# Minibinder design against the C-terminal specificity domain-containing protein of LlaBIII

The target is a bacterial Type ISP restriction-modification enzyme LlaBIII C-terminal specificity domain-containing protein.

Target sequence: MTQFIPDLNFYGDPQQSFPFYTYDEDGSNRRENITDWALQGFREHYGEEDPHPNPLPEGEGARERVIGKWDIFYYVYGLLHHPEYRERYQANLKRELPRVPFAKDFWAFSKAGKRLAEIHVDYEKQKEYPLERIENPDEPLNYRIDKMKLSKDKSELHYNDFLTLEGIPKECFDYRLGNRSALEWVIDQYQIKTDKRSGITNDPNNLEDPEYILRLLGQVITVSLETVDIVKSLPDILFGKNYNLID

Starting binder: ERRRRGGFHARPSAFFLLFRALREVMDGEDIDLDDFEEEIDDDDDDEDAEFALWELRILAELRRFLREDDDDQ

This is the structural model for those sequences.
Amino acid sequence: MTQFIPDLNFYGDPQQSFPFYTYDEDGSNRRENITDWALQGFREHYGEEDPHPNPLPEGEGARERVIGKWDIFYYVYGLLHHPEYRERYQANLKRELPRVPFAKDFWAFSKAGKRLAEIHVDYEKQKEYPLERIENPDEPLNYRIDKMKLSKDKSELHYNDFLTLEGIPKECFDYRLGNRSALEWVIDQYQIKTDKRSGITNDPNNLEDPEYILRLLGQVITVSLETVDIVKSLPDILFGKNYNLID
Amino acid sequence: ERRRRGGFHARPSAFFLLFRALREVMDGEDIDLDDFEEEIDDDDDDEDAEFALWELRILAELRRFLREDDDDQ
């Protein structure tokens, strides 16, 4: 358990966080019934007095509706993107079970997580970012790729011998897993590649939809920019009741 | 799965594996961590792979939390 001096109890205190599952006393068997217990824990923590109320319509500013399981799903999905949460759990990726802190503003994380999930699941339906397309007049029109190459300053992408894409916004590179951004993952994945073990060549070009990769590049930039903006708007986790009430 | 994505990007990046896992959870499907772990470990930087696996494990636990319920979100 990793602790900061000012927030010594933040992630390690059972009253300040909630595990996803439990085991029998001997450390075996995960229990499926934890779900109702977790739901009640969130409702009690955030001050909901009665789990029976009729769900209010989506009426802004009226009353918080009763926390449901999907609200908690989206709350956790929002937390996964918060830099503070990622940094804390990065050091323990393989050794500890994940814990879910009770952030002060539940609905800010839940609403952000829902929007993030929507754009991530439907990334192929997002608007293409309007990159400038520079065509080489010495080459015939062609959307087939072999291996795309990102410029050193990352502002340009050599798509193929016919097409270069310009105007890549630097901010999109802030959406990443570890070291590599979503756009760089797309660039690396979409190449003609032969697996040395099997000898099989994978060609990512789709003759039935030859512009798919080109659209995907623009769509991933759009998703990345919106993800970065949503993450920047997230509140601090450490200002929750649990963190600020350290005795 | 009727779409012809497998052969054209059969080695999805860790981001696309995570987005696919997310879609499966939201569609009420279980996540097979062994299948996802096998795809990530072969092609990725060790650090990037560890982040992807960590998020996949969290998504799998969230799926168990939701139970098999018909509520679409």

Every structure here is computed, and every statement about binding is inferred from those structures rather than measured.

## The N-terminal loop and the surface around target Leu177

In the first step, what binder Phe8 to Leu does, basically, is leave predicted binding as it was. Phe8 has no stable partner, and leucine only grazes target Asp203, so this loop position probably contributes little. The starting binder remains the parent sequence, the best design so far, on which each step builds.

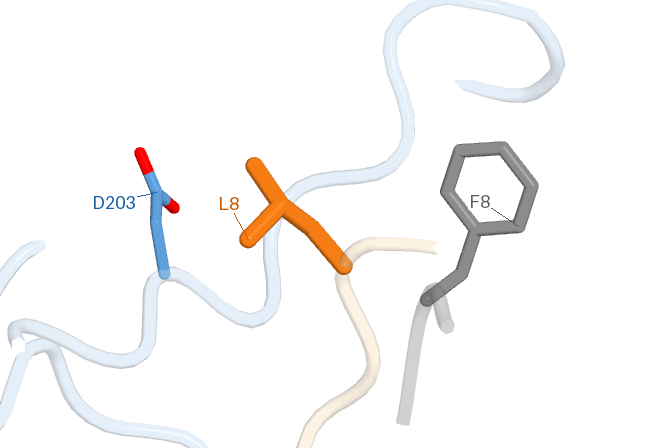
Phe8 to Leu near target Asp203, with the old binder overlaid on the new pose, the old side chain gray, the new one orange and the target blue. These views use one predicted model apiece and draw its polar contacts as dashes; the text follows the consensus of the predictions, so the two can differ.

With Phe8 to Val, Leu22 to Ile and Phe51 to Tyr, the modelled interaction is undisturbed. Val8 has no steady partner. Ile22, in helix 1, loses target Phe73 but keeps Tyr77, Ala117 and Val121. Tyr51, in helix 3, adds target Leu93 and Leu177 to the Gln90 and Gly178 that phenylalanine touches. Gains and losses may cancel, and the parent sequence stays.

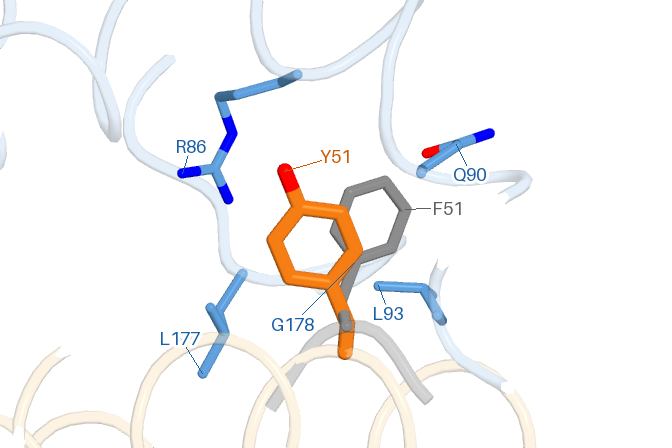
Phe51 to Tyr among target Arg86, Gln90, Leu93, Leu177 and Gly178.

After Ala14 to Pro, Phe51 to Glu and Arg64 to Glu, predicted binding improves. Pro14, at the start of helix 1 where proline is easily accommodated, keeps target Trp185 and adds Leu177. Glu51 forms a salt bridge with target Arg86 and a hydrogen bond to the Gly178 backbone, neither possible for phenylalanine. Glu64 has no steady contact, but removes a positive charge from beside target Arg30. The pose also shifts, and no substitution can be credited alone. All three enter the parent sequence.

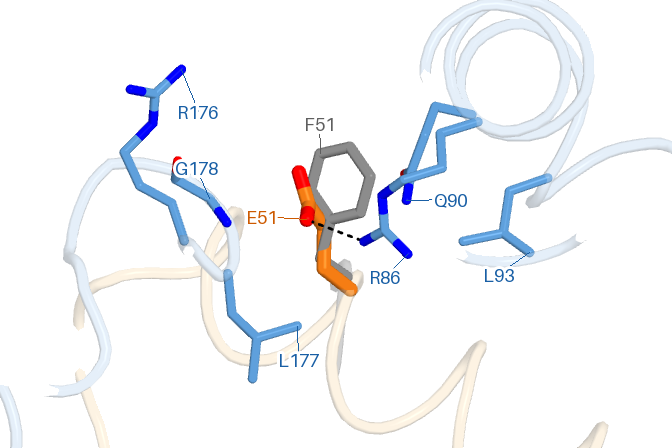
Phe51 to Glu with target Arg86, Gln90, Leu177 and Gly178.

The Asp48 to Ala variant is predicted to be a stronger binder than the parent sequence. Alanine gives up a salt bridge with target Arg180 and a hydrogen bond to the Asn179 backbone, but still rests against Leu177 and Trp185. Binder Asp45 takes over the hydrogen bond. A small, helix-favoring side chain plausibly suits this greasy spot better than a carboxylate that must shed water. Ala48 is carried forward.

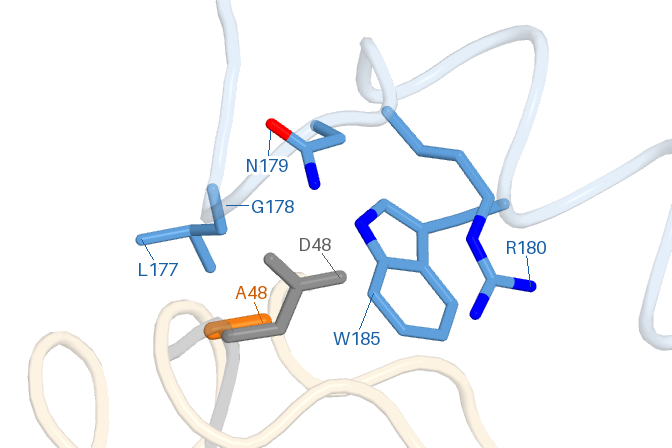
Asp48 to Ala beside target Leu177, Asn179, Arg180 and Trp185.

Given Phe8 to Gly, Ala10 to Gln and Ile58 to Thr, the binder's grip is expected to hold. Glycine reduces the contact that Phe8 now has with target Asn202 to a light touch, while Gln10 settles more fully against Gln189. Thr58, like isoleucine, meets target Leu80 and Pro98. These modest changes are not kept.

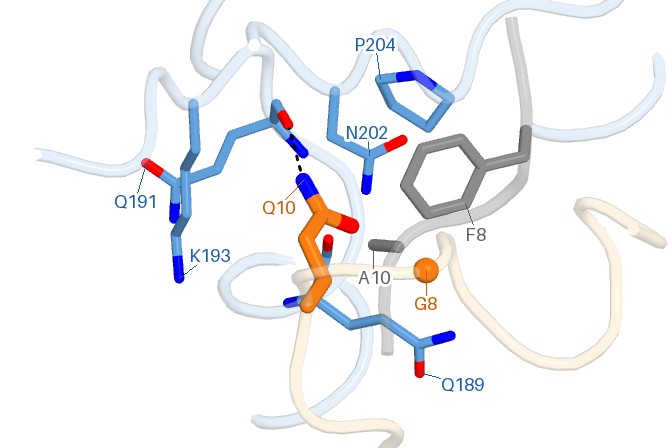
Ala10 to Gln and Phe8 to Gly near target Gln189 and Asn202, with the old binder overlaid on the new pose.

## Helix 3 and the flanking loops

A quick look at Glu50 to Arg, Glu51 to Met and Leu66 to Gln: the set seems to hurt predicted binding. Position 50 only brushes target Leu93 either way. Met51 keeps target Leu177 but loses Gln90, the Arg86 salt bridge and the Gly178 hydrogen bond. Gln66 adds a hydrogen bond to the target's Lys69 backbone, yet sets a polar group against Trp70 and Phe73. Either of the latter substitutions could be responsible, and the set is dropped.

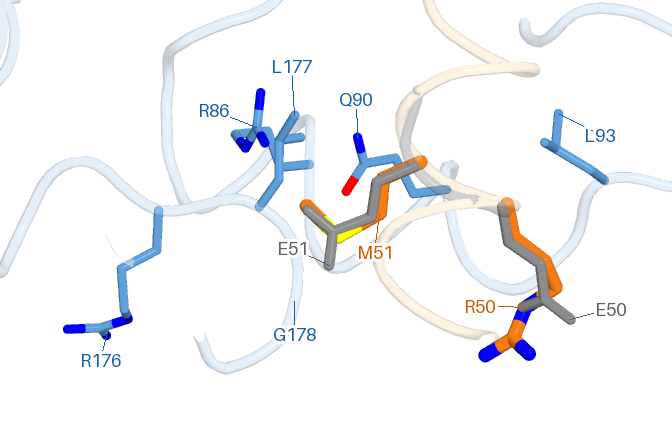
Glu51 to Met and Glu50 to Arg near target Arg86, Leu93, Leu177 and Gly178.

What Val25 to Tyr, Glu51 to Tyr and Asp69 to His do together is sharply reduce predicted binding. Tyr25 loses valine's contact with target Phe73 and only skims Trp70. Tyr51 lies against target Gln90 and Leu177 without glutamate's polar bonds. His69 gains hydrogen bonds around target Asp36 but forfeits the salt bridge to target Lys69. Tyr51 was tolerated in place of phenylalanine, so lost glutamate chemistry is a likelier problem there than bulk, though the blame cannot be divided. The parent sequence stands.

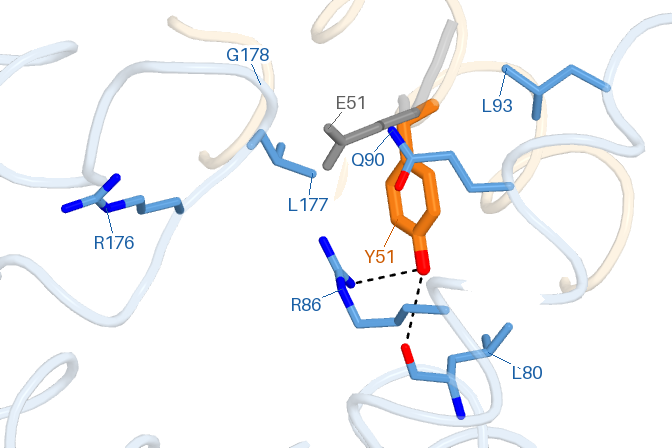
Glu51 to Tyr among target Arg86, Gln90, Leu177 and Gly178.

With binder Gln73 to Arg, the computed interaction is unaffected. Neither side chain at this C-terminal position engages the target steadily, and the substitution is not kept.

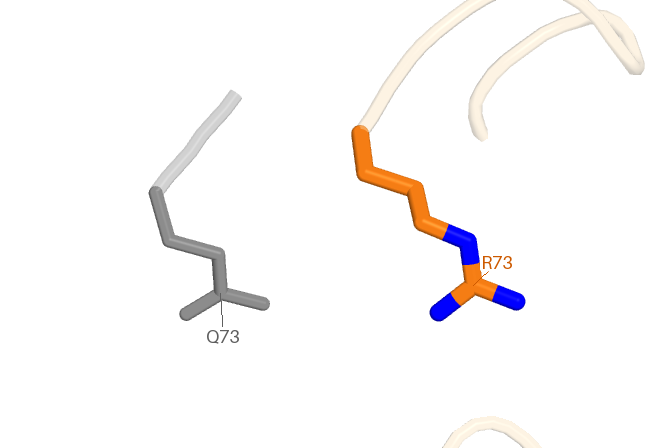
Gln73 to Arg, with the old binder overlaid on the new pose and no target residue near enough to draw.

## Helix 1 and the loop before it

After Phe8 to Tyr, Phe15 to Glu and Leu59 to Ile, modelled binding deteriorates. Tyr8 loses target Asn202, and Ile59 loses Tyr77. Phe15 sits among target Tyr175, Arg176, Leu177, Ala182 and Trp185, whereas glutamate misses Arg176 and Trp185, though it hydrogen-bonds to the Leu177 backbone. A charge in this largely nonpolar pocket is the likeliest cost, but it is not tested alone. The set is discarded.

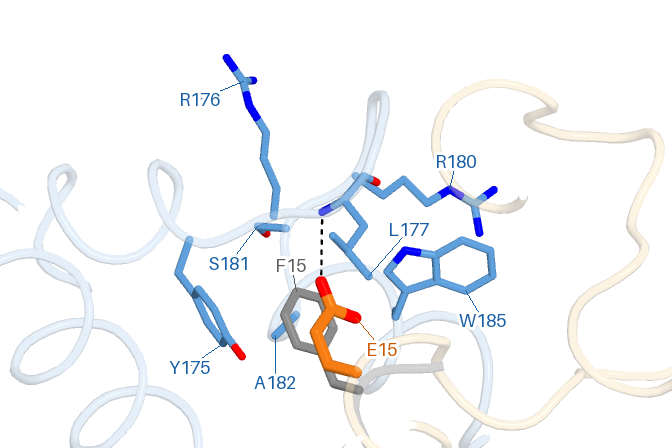
Phe15 to Glu among target Tyr175, Arg176, Leu177, Ala182 and Trp185.

The His9 to Gly variant is about the same as the parent sequence in predicted binding. Both residues only graze target Asn202, so the histidine ring appears dispensable. The parent sequence is unchanged.

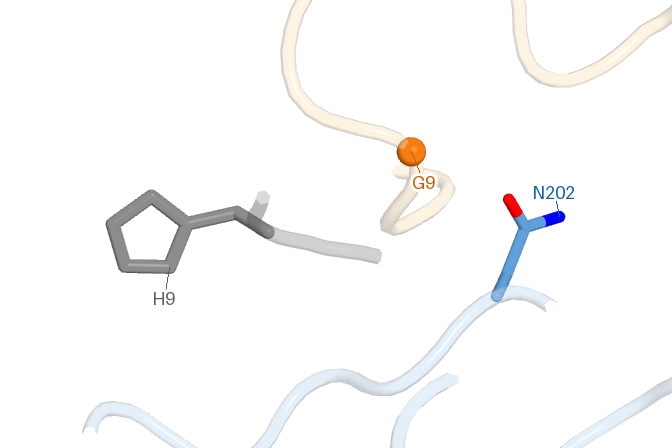
His9 to Gly near target Asn202, with the old binder overlaid on the new pose.

## Helix 3 and the target's aromatic surfaces

Given Arg11 to Gln, Leu62 to Arg and Asp69 to Asn, the binder's hold is expected to loosen greatly. Position 11 stays at the margin, near target Gln189. Arg62 keeps leucine's neighbors, target Phe73 and Val76, and reaches Phe20, which probably buries a charge among hydrophobic groups. Asn69 still touches target Lys69 but cannot form the salt bridge. Both changes may contribute, and none of the set is kept.

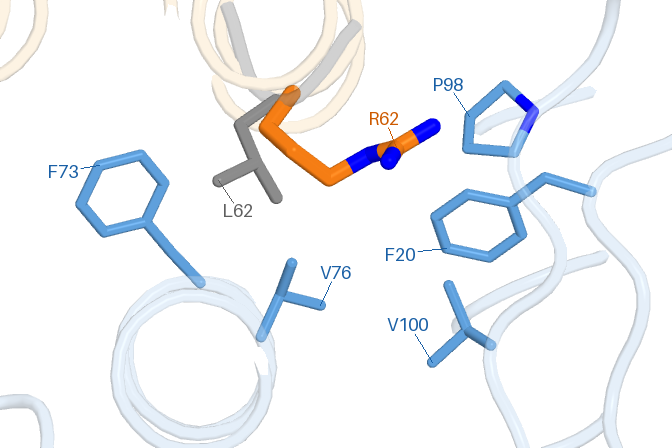
Leu62 to Arg among target Phe20, Phe73, Val76 and Pro98.

A quick look at Arg23 to Glu, Glu51 to Gln and Leu66 to Met: the set seems neutral for predicted binding. Glu23 keeps target Val121 but loses the salt bridge to Asp122. Met66 covers target Lys69, Trp70 and Phe73 as leucine does. Gln51 loses the Arg86 salt bridge yet retains the Gly178 hydrogen bond. Since the Met51 and Tyr51 sets lose that bond and fall behind Glu51, it may matter more than the charge. The parent sequence stays.

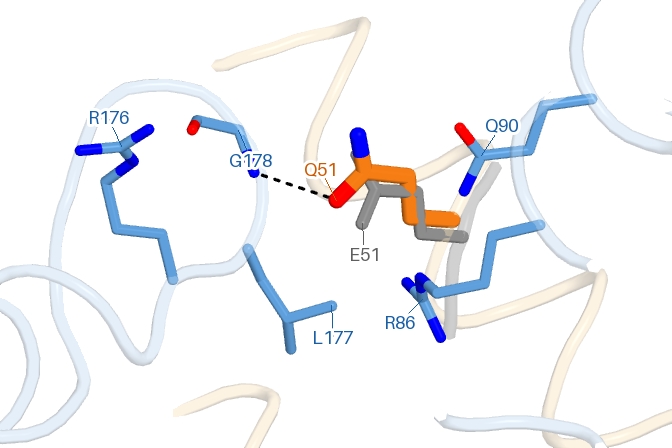
Glu51 to Gln with target Arg86, Gln90, Leu177 and Gly178.

What Ile58 to Thr does on its own is leave computed binding much as it was. Threonine, also β-branched, preserves the contacts with target Leu80 and Pro98, and its hydroxyl appears tolerated. Ile58 is retained.

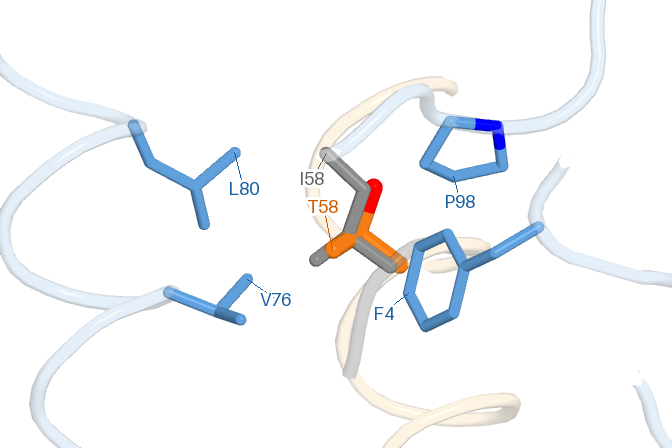
Ile58 to Thr beside target Leu80 and Pro98.

Due to Ala10 to Lys, Leu22 to Gln and Phe65 to Trp, the predicted interaction is undermined. Lys10 only brushes target Tyr190 and Tyr212. Gln22 keeps leucine's partners, target Phe73, Tyr77, Ala117 and Val121, but brings an amide into that hydrophobic patch. The larger Trp65 keeps target Phe20, Thr35, Ala38 and Ile72 while exchanging Lys69 for Ile34. Polarity at 22 or bulk at 65 could explain the decline, and the set is dropped.

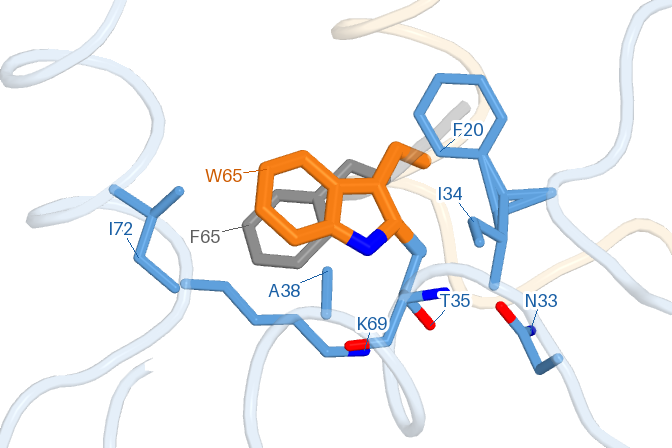
Phe65 to Trp among target Phe20, Ile34, Thr35, Ala38, Lys69 and Ile72.

After Trp54 to Tyr, predicted binding remains comparable. Tyrosine gives up target Leu80, Arg86 and Gln90, keeps Tyr85 and Leu93, and gains Tyr89, Pro98 and a hydrogen bond to Tyr85. Either ring seems to serve, and Trp54 stays.

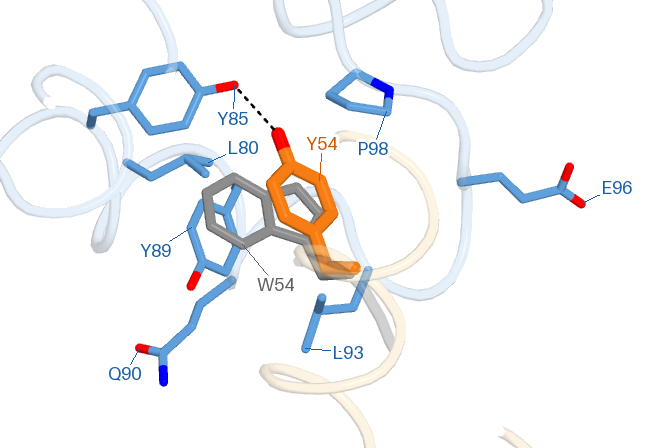
Trp54 to Tyr among target Leu80, Tyr85, Tyr89, Leu93 and Pro98.

The variant with Phe8 to Leu, Ala48 to Glu and Phe65 to Met is predicted to be a weaker binder than the parent sequence. Leu8 only skims target Asn202. Glu48 returns a carboxylate to the surface of target Leu177 and Trp185 and takes the Asn179 hydrogen bond from binder Asp45, echoing the less favorable Asp48. Met65 loses target Phe20 and Lys69, though it reaches Phe73. Positions 48 and 65 are both plausible causes, and the variant is set aside.

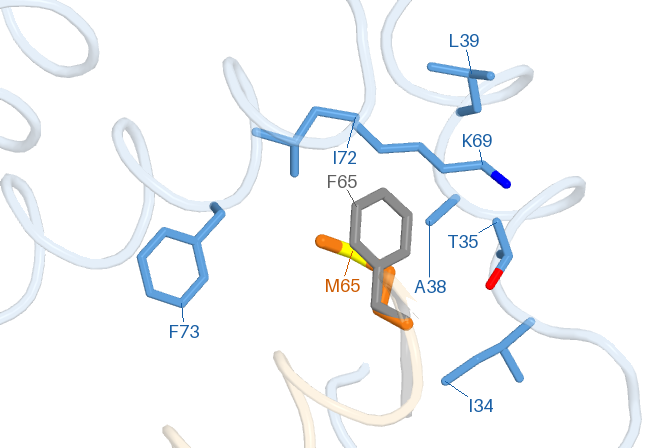
Phe65 to Met among target Thr35, Ala38, Lys69, Ile72 and Phe73.

Given Phe16 to Ile, Phe19 to His and Phe65 to Pro, the modelled hold loosens markedly. Ile16 keeps target Tyr123 but no longer reaches Val186, Leu216 or Val220. His19 stays against target His120 and Tyr123, with a hydrogen bond replacing the packing against Tyr175. Pro65 touches only target Thr35 and may distort helix 3. The pose shifts, probably because several aromatic anchors go at once, and the set is discarded.

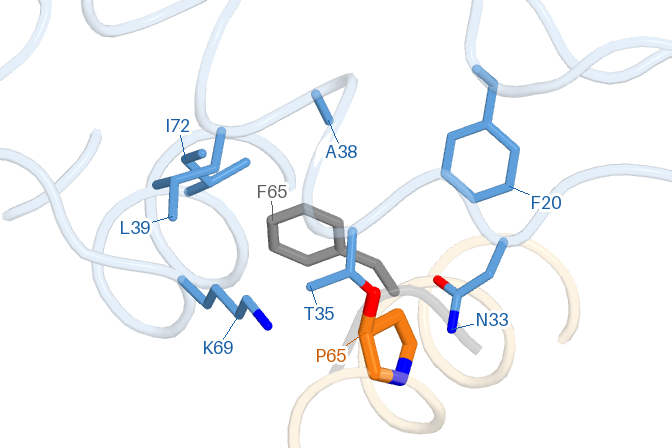
Phe65 to Pro near target Phe20, Thr35, Ala38 and Ile72.

## The whole interface

The best design carries Ala14 to Pro, Asp48 to Ala, Phe51 to Glu and Arg64 to Glu. It is predicted to bind better than the start, with a confidently modelled interface.

Final binder: ERRRRGGFHARPSPFFLLFRALREVMDGEDIDLDDFEEEIDDDDDDEAAEEALWELRILAELREFLREDDDDQ

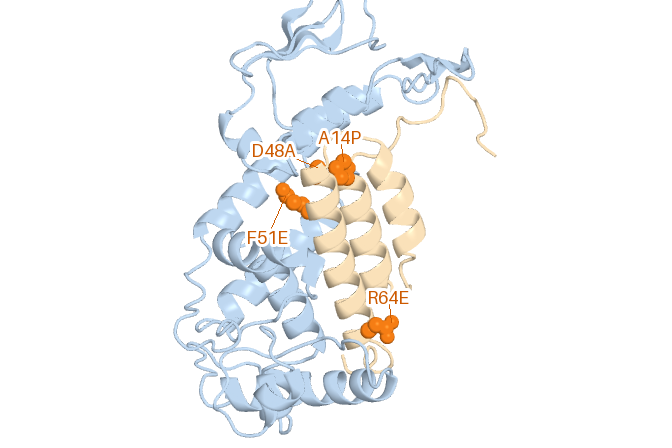
The final complex, with the target pale blue, the binder pale orange and the side chains that differ from the start as orange spheres.

The predictions favor a hydrophobic core across both contacting helices, although most of the evidence comes from combined substitutions. In helix 1, that means phenylalanine at 15, 16 and 19, facing target Trp185, Tyr123 and Tyr175, and aliphatic side chains at 22 and 25, near target Phe73. In helix 3, it means Trp or Tyr at 54, Leu at 62, Phe at 65 and Leu or Met at 66, with Ile or Thr acceptable at 58.

Beside target Leu177 and Trp185, the models prefer alanine at 48, the only gain traced to a single substitution, and accommodate proline at 14. They favor Glu or Gln at 51, able to hydrogen-bond to the target's Gly178 backbone. More tentatively, they favor binder Asp69 opposite target Lys69 and no positive charge at 64, near target Arg30. Binder positions 8, 9 and 73 appear permissive.

The predictions argue against charges at 15, 48 and 62, amides at 22 and 66, a bulky ring at 25, and trading away the phenylalanine anchors, even where the replacement gains a hydrogen bond.